Designing an Antibody Against Excinuclease ABC Subunit C

A protein surface that mixes acidic and basic side chains with aromatic rings poses an awkward problem. A binder must satisfy neighboring charges of opposite sign while fitting closely enough to repay the cost of displacing water. The target here, a Bacteroidota excinuclease ABC subunit C sequence that may represent a single domain, offered such a surface to an antibody Fv. All structures and outcomes below were computed, and none was checked by experiment.

Target: MEYVVYILFSEKLNKYYVGYTNDLSERIERHNTSRSKYTSRGIPWKLLKVYPCKDRSEAVQLEKVIKGKGARRYMEDKK

Starting antibody: VH: EVKLEESGGGLVQPGGSMKLSCVASGFDIDQYDMNWVRQSPEKGLDWVAEIDDEFFEYVTHYAESVKGRFTISRDDSKNSVYLQMNNLRPEDTGIYYCTPLSWSRAYWGQGTLVTVSA VL: DVVMTQTPLSLPVSLGDQASISCRSSQSLLSIFGINVLHWFLQKPGQSPKLLIYKASSRASGVPERFSGSGSGTDFTLKISRVEAEDLGVYFCSQVLHSPRTFGGGTKLEIK

Modelled complex:
């Protein structure tokens, strides 16, 4: 099963979210219909970037890298 | 291979308590909302409870018929989901299934039978 | 809650017949991003439900091509082009877009 790492942005909160999933459409819908305190306040969440990964292990690792560097900076550096 | 294994069911008197367990293998539950669904001849498939994943803060949701009596929980490190059932009633009788019920993963285990009868 | 209505409740067939099962929902199952989030399950006697079709029209792994799903919004159909003995059992539709998840009442596919 193929995984992706994705980056969302909320203009309302001026915040990035980084996550991974095996069903991107479902996760985007989840973020934009969220009942959780944090993510519901940021609706709508806009998809900015998708990075394909071969498995969950690669996705988790890439997620850590992006979170550590910061999503905006990671996307600007592209590497 | 994906496998969901429910356990802990049995015969219990009305007013009694029971705890169900579910262990998943072949996939990691940490990215999924997890559900308990029960099946009876009278009501068919009947959603019971849901627990969101860690990212969505483990928020729980319950069918009105079980609210205040049932508690869903999860332990992602054990790839497991639980259902604590208190003050059981005859209408809670059925086969209980643990399932992600996601857009792309909708697997069911063999279920565990709960019978609430005097 | 979203009400799921299946018809017929019982569908007697001869082997080799085409079978068609309808599922209607009280609310649209079309996600904001254009995906119909309706699943079909088959439950054979003495077994748990097994995913057959997801997202209205996608066959689950190992499901033969004689099974096809179609529909959009509130009206969905499962078709079996040529019924085989292993296809007998109870078919359920389910919506997994709206909270809580809800299920149709089932359609029993059985031999005439």
């Amino acid at each position: 099963m193929e995984y992706v790492v994705y980056i969302l942005f909320s203009e309302k909160l001026n915040k990035y979210y980084v996550g991974y999933t095996n069903d991107l459409s479902e996760r985007i819908e989840r973020h934009n219909t969220s009942r959780s305190k944090y993510t519901s306040r940021g609706i709508p969440w806009k998809l900015l970037k998708v990075y394909p990964c071969k498995d969950r292990s690669e996705a988790v690792q890439l997620e850590k890298v992006i979170k550590g560097k910061g999503a905006r900076r990671y996307m600007e550096d592209k590497k | 291979e994906v496998k969901l294994e429910e356990s802990g069911g049995g015969l219990v008197q009305p007013g009694g308590s029971m705890k169900l367990s579910c262990v998943a293998s072949g996939f990691d539950i940490d990215q999924y909302d997890m559900n308990w669904v029960r099946q009876s001849p009278e009501k068919g498939l009947d959603w019971v409870a849901e627990i969101d994943d860690e990212f969505f803060e483990y928020v729980t949701h319950y069918a009105e018929s079980v609210k205040g009596r049932f508690t869903i929980s999860r332990d992602d490190s054990k790839n497991s989901v639980y259902l604590q059932m208190n003050n059981l009633r005859p209408e809670d009788t059925g086969i209980y299934y643990c399932t992600p019920l996601s857009w792309s993963r909708a697997y069911w285990g063999q279920g565990t039978l709960v019978t609430v009868s005097a | 809650d979203v009400v799921m209505t299946q018809t017929p409740l019982s569908l007697p067939v001869s082997l080799g017949d085409q079978a068609s099962i309808s599922c209607r929902s009280s609310q649209s199952l079309l996600s904001i991003f254009g995906i119909n989030v309706l699943h079909w399950f088959l439950q054979k006697p003495g077994q748990s439900p097994k995913l057959l079709i997801y997202k209205a029209s996608s066959r689950a792994s190992g499901v033969p091509e004689r099974f096809s799903g179609s529909g959009s919004g509130t009206d969905f159909t499962l078709k079996i082009s040529r019924v085989e003995a292993e296809d007998l059992g109870v078919y359920f539709c389910s919506q997994v877009l709206h909270s809580p998840r809800t299920f149709g009442g089932g359609t029993k596919l059985e031999i005439k």

Antibody residues carry H: or L: for the heavy or light chain and are numbered sequentially along each; target residues have no prefix. Each mutant was made from, and compared with, the working design, the best obtained up to that point.

The first mutant was H:Q31R/L:I32S. H:Gln31, in CDR-H1, lay against Tyr20, while L:Ile32, in CDR-L1, touched Glu29 and shared a backbone hydrogen bond with it. Put simply, the mutations were predicted to tighten binding, and this became the working design. The arginine kept Tyr20 and gained a salt bridge to Glu63, though it approached the like charge of Arg27. The serine hydrogen-bonded to Glu29. Either pairing of a donor with a carboxylate could have helped.

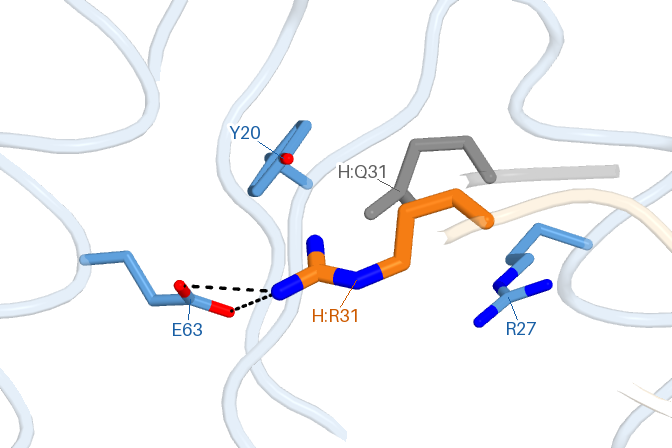
H:Q31R with Tyr20, Arg27 and Glu63, showing the old side chain in gray, the new in orange and target residues in blue. These views use one predicted model apiece and draw its polar contacts as dashes; the text counts only contacts that most of the models share.

H:R31E/L:F33Y reversed that new charge and added a hydroxyl to a ring resting on Ser25 and Ile28. In this variant, the predicted association was weaker than in the working design. The glutamate traded Tyr20 and Glu63 for Tyr3 and Arg56, and the tyrosine kept only Ile28. The new salt bridge apparently did not repay the losses.

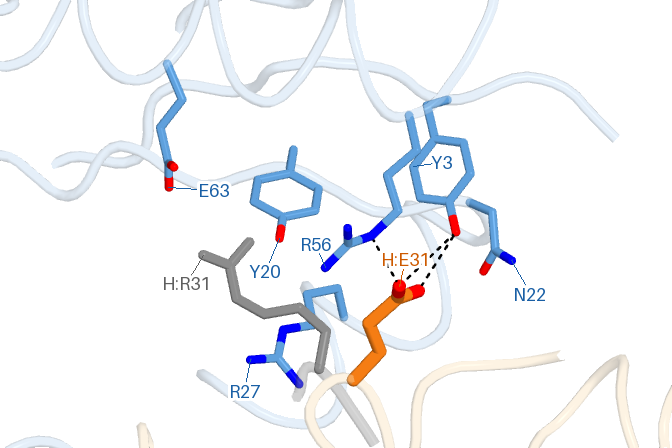
H:R31E with Tyr3, Tyr20, Arg56 and Glu63.

H:D28V/L:I35D removed an aspartate paired with Arg56 and an isoleucine that grazed Ser25. The antibody bearing these mutations was expected to bind about as well as the working design, which was retained. Valine still touched Arg56, and L:Asp35 remained peripheral, suggesting that the salt bridge from H:28 was dispensable.

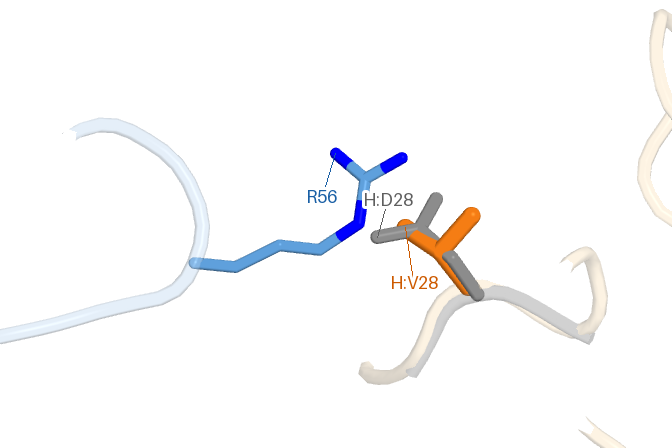
H:D28V with Arg56.

H:Y32K/D33V replaced a tyrosine hydrogen-bonded to Asn22 and an aspartate paired with Arg30. In short, predicted binding tightened, and both mutations were carried forward. Lysine kept the Asn22 bond, valine lay against Arg30, and H:Asp53 took up a salt bridge to that arginine. Arginine offers a hydrocarbon stem as well as a charge, so this arrangement may have served both. The gain came even though H:Arg31 lost Glu63 and L:Lys55 lost Asp23.

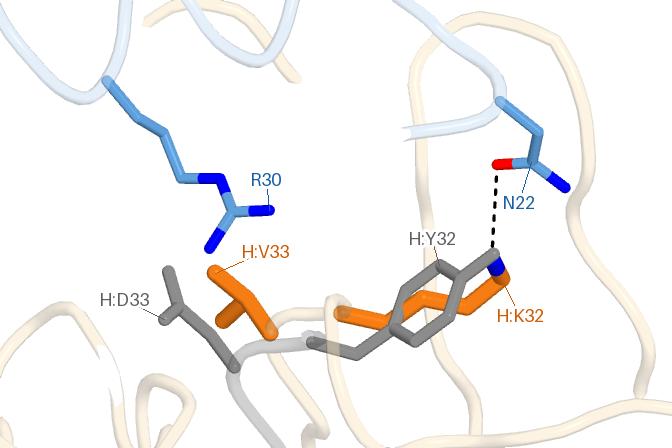
H:Y32K/D33V with Asn22 and Arg30.

In H:E57L/L:S32R, the outgoing CDR-H2 glutamate touched Ser36 and Lys37 and bonded to the backbone of Lys37 and Tyr38; the serine bonded to Glu29. The modelled association of this variant was weaker. Leucine, whose side chain cannot hydrogen-bond, kept only Ser36. Arginine formed a salt bridge to Glu29, but this seemingly did not make up for the lost bonds.

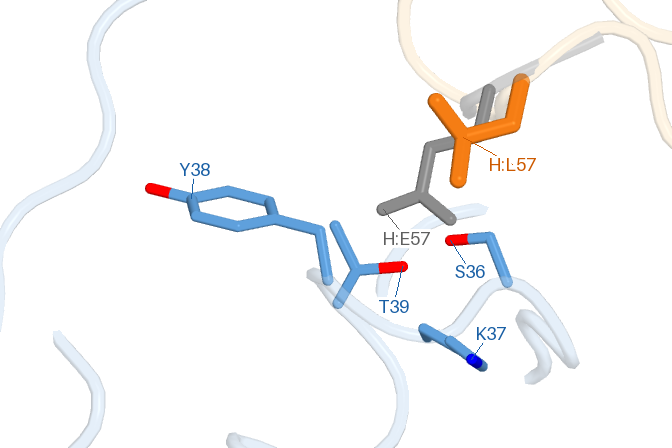
H:E57L with Ser36, Lys37 and Tyr38.

H:F56Y/L:F33W enlarged two rings, the first contacting Arg30, His31, Ser34 and Thr39, the second Ser25 and Ile28. The resulting antibody was predicted to bind worse than the working design. Tyrosine added hydrogen bonds to His31 and the Arg27 backbone but lost Thr39, while tryptophan lost Ser25. The larger rings may have fitted less well.

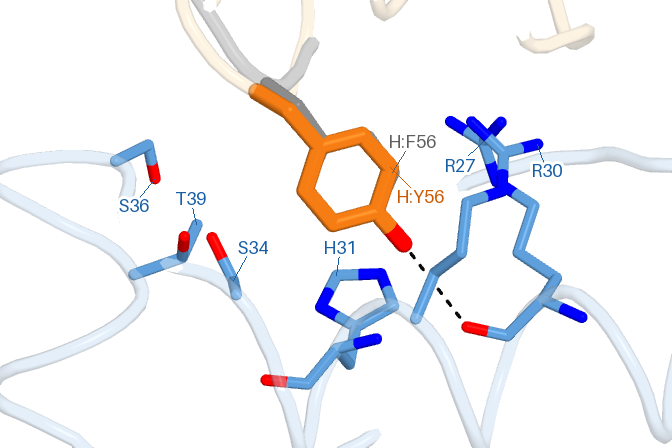
H:F56Y with Arg27, Arg30, His31, Ser34 and Thr39.

H:R31Q/F56D exchanged the same heavy-chain ring, along with the arginine now lying against Tyr20 and Arg27. Put simply, predicted binding fell sharply. Glutamine hydrogen-bonded to Tyr20 and Arg27, and aspartate engaged Arg30 and Ser34. However, H:Asp52 lost its own bridge to Arg30, so the new acid may merely have competed with an existing one.

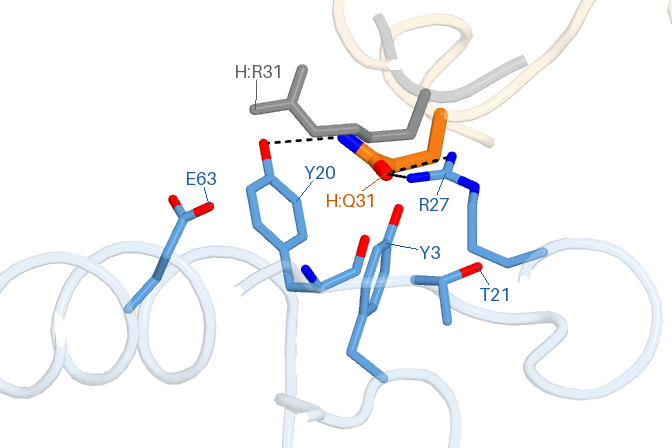
H:R31Q with Tyr20, Arg27 and Glu63.

H:V33Y/L:F33V enlarged the side chain on Arg30 and shrank the one on Ser25 and Ile28. In this variant, the computed association was weaker. Tyrosine still touched Arg30, but the light-chain valine no longer reached Ile28. Loss of that hydrophobic contact was a plausible cause.

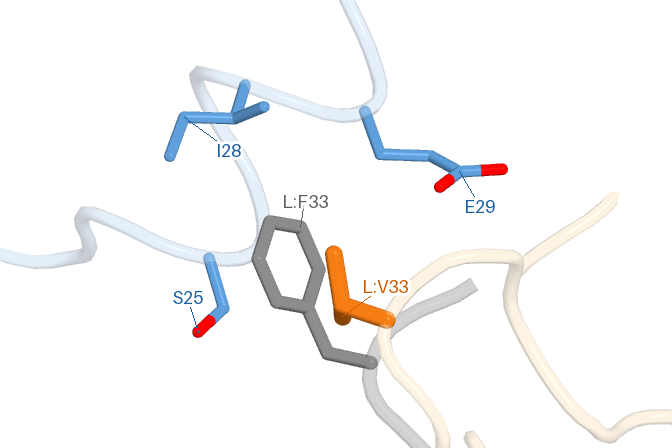
L:F33V with Ser25, Ile28 and Glu29.

H:D30E/R31Y lengthened an aspartate bound to Tyr20 and Arg56 and replaced the arginine on Tyr20 and Arg27. The antibody bearing this pair was predicted to bind far worse. Tyrosine made broad contact, including hydrogen bonds to Glu63 and Lys67, but glutamate found no stable partner and H:Lys32 lost Asn22. Keeping the charge at H:30 was apparently no substitute for placing it correctly.

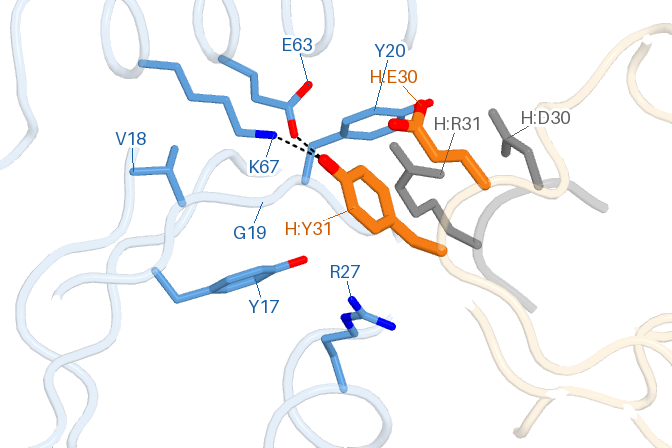
H:D30E/R31Y with Tyr20, Arg27, Glu63 and Lys67.

H:R31Q/D52R again removed that arginine and reversed a CDR-H2 charge paired with Arg30. In brief, modelled binding became much weaker. Glutamine stayed on Tyr20, whereas H:Arg52 made no lasting contact, as might be expected of a cation facing another cation.

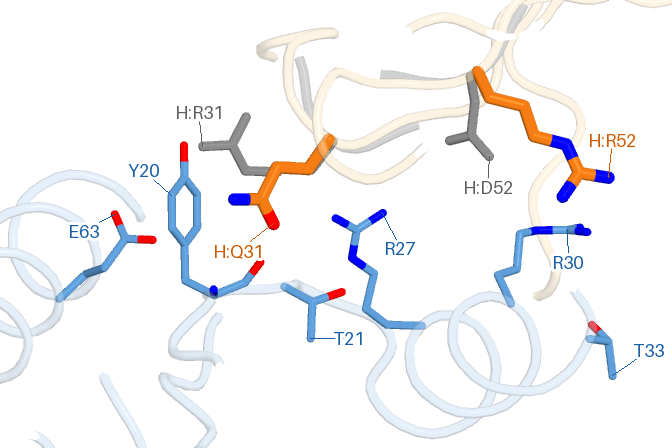
H:R31Q/D52R with Tyr20, Arg27 and Arg30.

H:R31Q/K32Y restored two starting residues in place of the arginine on Tyr20 and Arg27 and the lysine bonded to Asn22. In this variant, the predicted association was weaker. Glutamine retained Tyr20 and bonded to Arg27, and tyrosine retained Asn22. The contacts offered little explanation, although CDR-H1 had lost two positive charges.

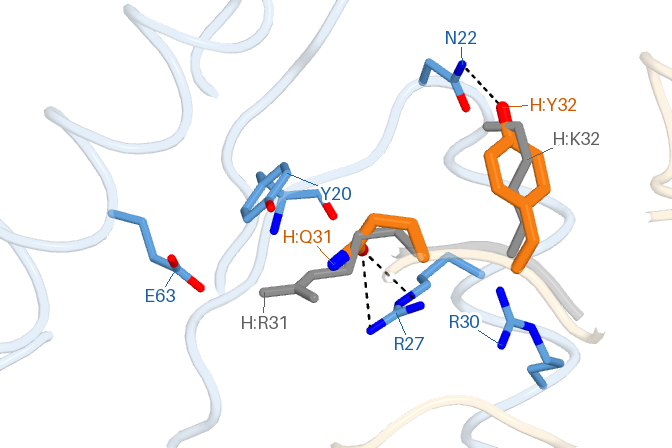
H:R31Q/K32Y with Tyr20, Asn22 and Arg27.

H:S104N/R105Q altered CDR-H3, where serine bonded to Asp23 and arginine paired with Glu2. This antibody was expected to bind about as well as the working design and was not adopted. Asparagine kept Asp23 and added contact with Met1, while glutamine only brushed Met1. The Glu2 bridge was either unimportant or offset by these gains.

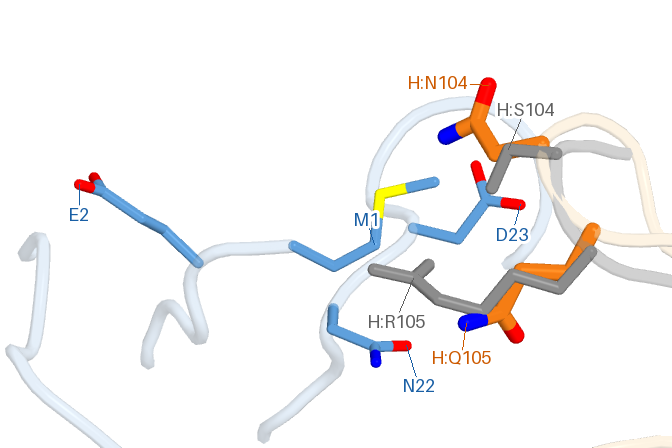
H:S104N/R105Q with Met1, Glu2 and Asp23.

H:F55V/F56T removed adjacent CDR-H2 rings, one touching Tyr17 and His31, the other Arg30, His31, Ser34 and Thr39. Put simply, predicted binding tightened, and this became the working design. Valine lay against Tyr17 and Arg27, and threonine against Ser36. H:Arg31 regained Glu63 and escaped the charge of Arg27, though it neared Lys67, while H:Asp30 settled against Tyr20. Less bulk in one loop may have let its neighbor seat better.

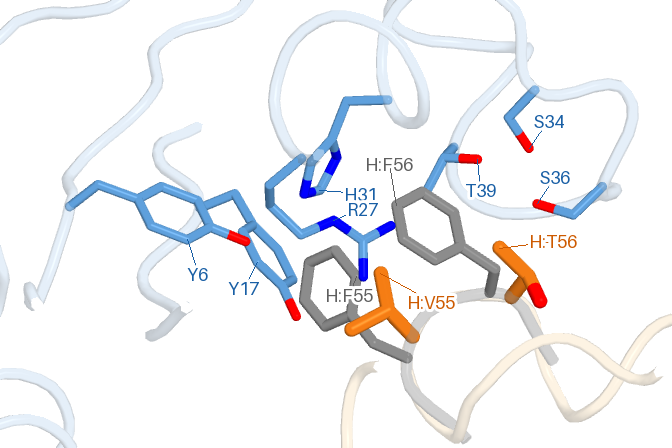
H:F55V/F56T with Tyr17, Arg27, His31 and Ser36.

H:R31L/V55T replaced the arginine spanning Tyr20 and Glu63 and the valine on Tyr17 and Arg27. The modelled association of this variant was far weaker. Leucine kept Tyr20 but could not pair with Glu63, and H:Lys32 lost a hydrogen bond it had acquired to Tyr3. Threonine bonded to both of valine's partners, apparently without compensating for the disturbance to CDR-H1.

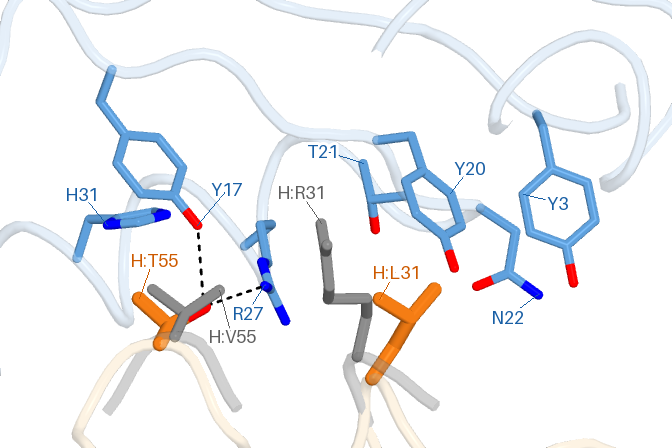
H:R31L/V55T with Tyr3, Tyr17, Tyr20 and Arg27.

H:D30S/D53Y removed two acids, one engaging Tyr20 and Arg56, the other Arg27 and Arg30. The antibody bearing these mutations was predicted to bind worse. Serine bonded to Arg56, and tyrosine to Thr21 and Arg27. The antibody shifted and other acids took up the arginines, but H:Arg31 lost Glu63. The original aspartates probably helped fix its orientation.

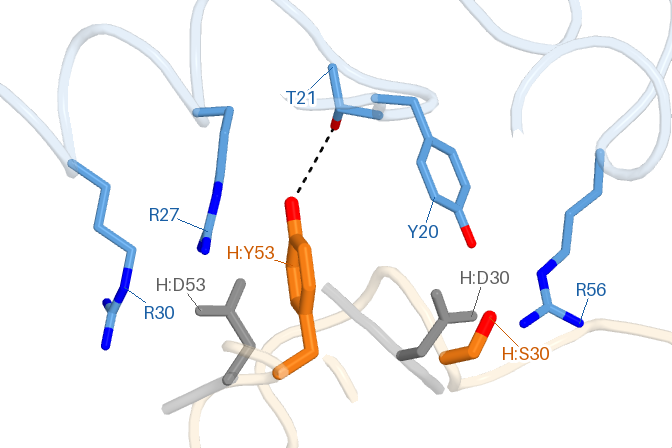
H:D30S/D53Y with Tyr20, Arg27, Arg30 and Arg56.

H:R31Q/V55F restored starting residues in place of the arginine on Tyr20 and Glu63 and the valine on Tyr17 and Arg27. In short, computed binding weakened greatly. Phenylalanine touched Tyr17, His31 and Thr39, but the Glu63 bridge and the bond from H:Lys32 to Tyr3 disappeared. The similar losses with H:R31L/V55T pointed toward the arginine, without isolating it.

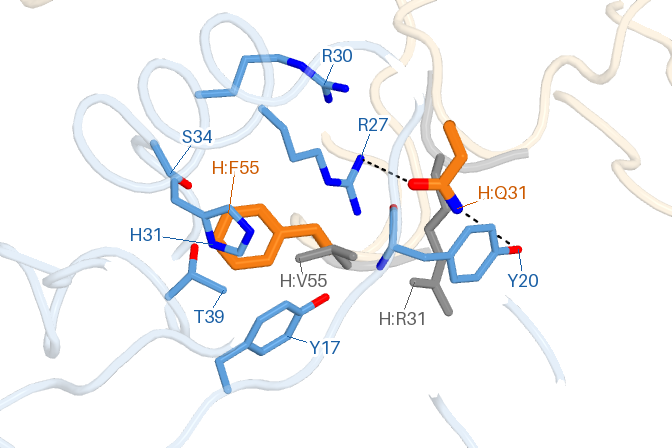
H:R31Q/V55F with Tyr17, Tyr20, His31 and Thr39.

H:T56I/L:I35M replaced the threonine on Ser36 and the isoleucine at the edge of Ser25. In this variant, the predicted association was weaker. H:Ile56 touched His31 instead, and methionine reached Ser25. H:Asp30 no longer rested on Tyr20 and L:Ser32 lost its backbone bond to Glu29, suggesting that the changes unsettled the fit elsewhere.

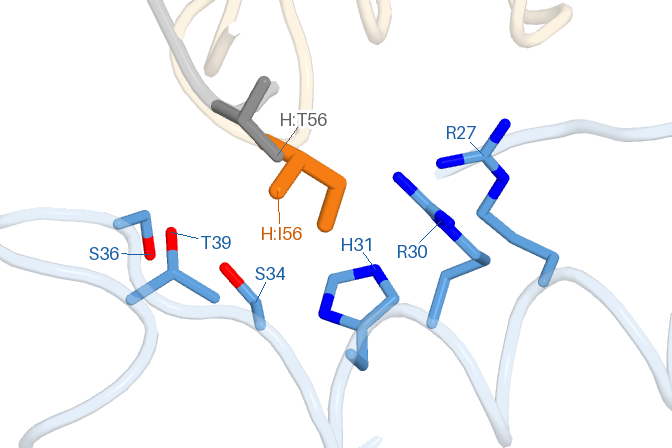
H:T56I with His31 and Ser36.

H:D52S/D53S neutralized two aspartates that shared Arg30, the second also pairing with Arg27. This antibody was expected to bind worse than the working design. H:Ser52 scarcely reached Arg30 and H:Ser53 had no steady partner, so the lost salt bridges were the likely cause.

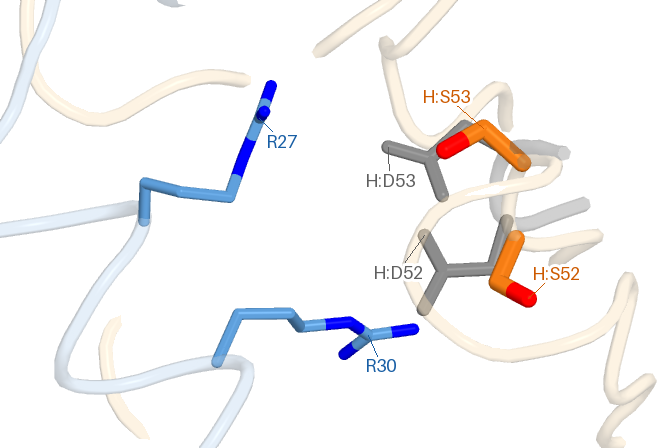
H:D52S/D53S with Arg27 and Arg30.

The best design overall therefore combined H:Q31R/Y32K/D33V/F55V/F56T with L:I32S. It had a confidently modelled interface and was predicted to bind far better than the starting antibody.

Final antibody: VH: EVKLEESGGGLVQPGGSMKLSCVASGFDIDRKVMNWVRQSPEKGLDWVAEIDDEVTEYVTHYAESVKGRFTISRDDSKNSVYLQMNNLRPEDTGIYYCTPLSWSRAYWGQGTLVTVSA VL: DVVMTQTPLSLPVSLGDQASISCRSSQSLLSSFGINVLHWFLQKPGQSPKLLIYKASSRASGVPERFSGSGSGTDFTLKISRVEAEDLGVYFCSQVLHSPRTFGGGTKLEIK

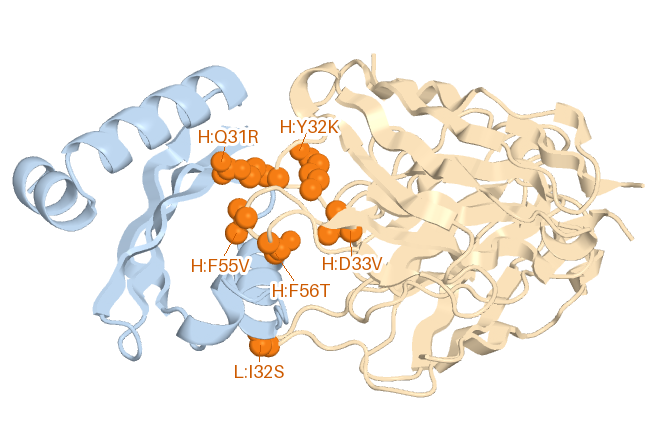
The final complex, with the target in pale blue, the antibody in pale orange and mutated side chains as orange spheres.

Because mutations came in pairs, individual preferences remained inferences. The predictions favored aspartates at H:52 and H:53 for the helical Arg27 and Arg30, and at H:30 for Tyr20 and Arg56. They favored arginine at H:31, within reach of Tyr20 and Glu63; every mutant that replaced it fared worse. Beside it, they preferred lysine at H:32, bonded to Tyr3, and valine at H:33, against Arg30.

Elsewhere, the predictions favored compact side chains at H:55 and H:56, a small hydrogen-bond donor at L:32 for Glu29, and phenylalanine at L:33 for Ser25 and Ile28. H:Trp103 and L:Leu97 also covered Glu29 but were never varied, while H:28 and H:104–105 appeared tolerant. The changes to avoid were removing, lengthening or reversing the central aspartates, resizing the ring at L:33, and adding bulk at H:55–56. Extra contacts seldom improved predicted binding when existing ones were lost in exchange.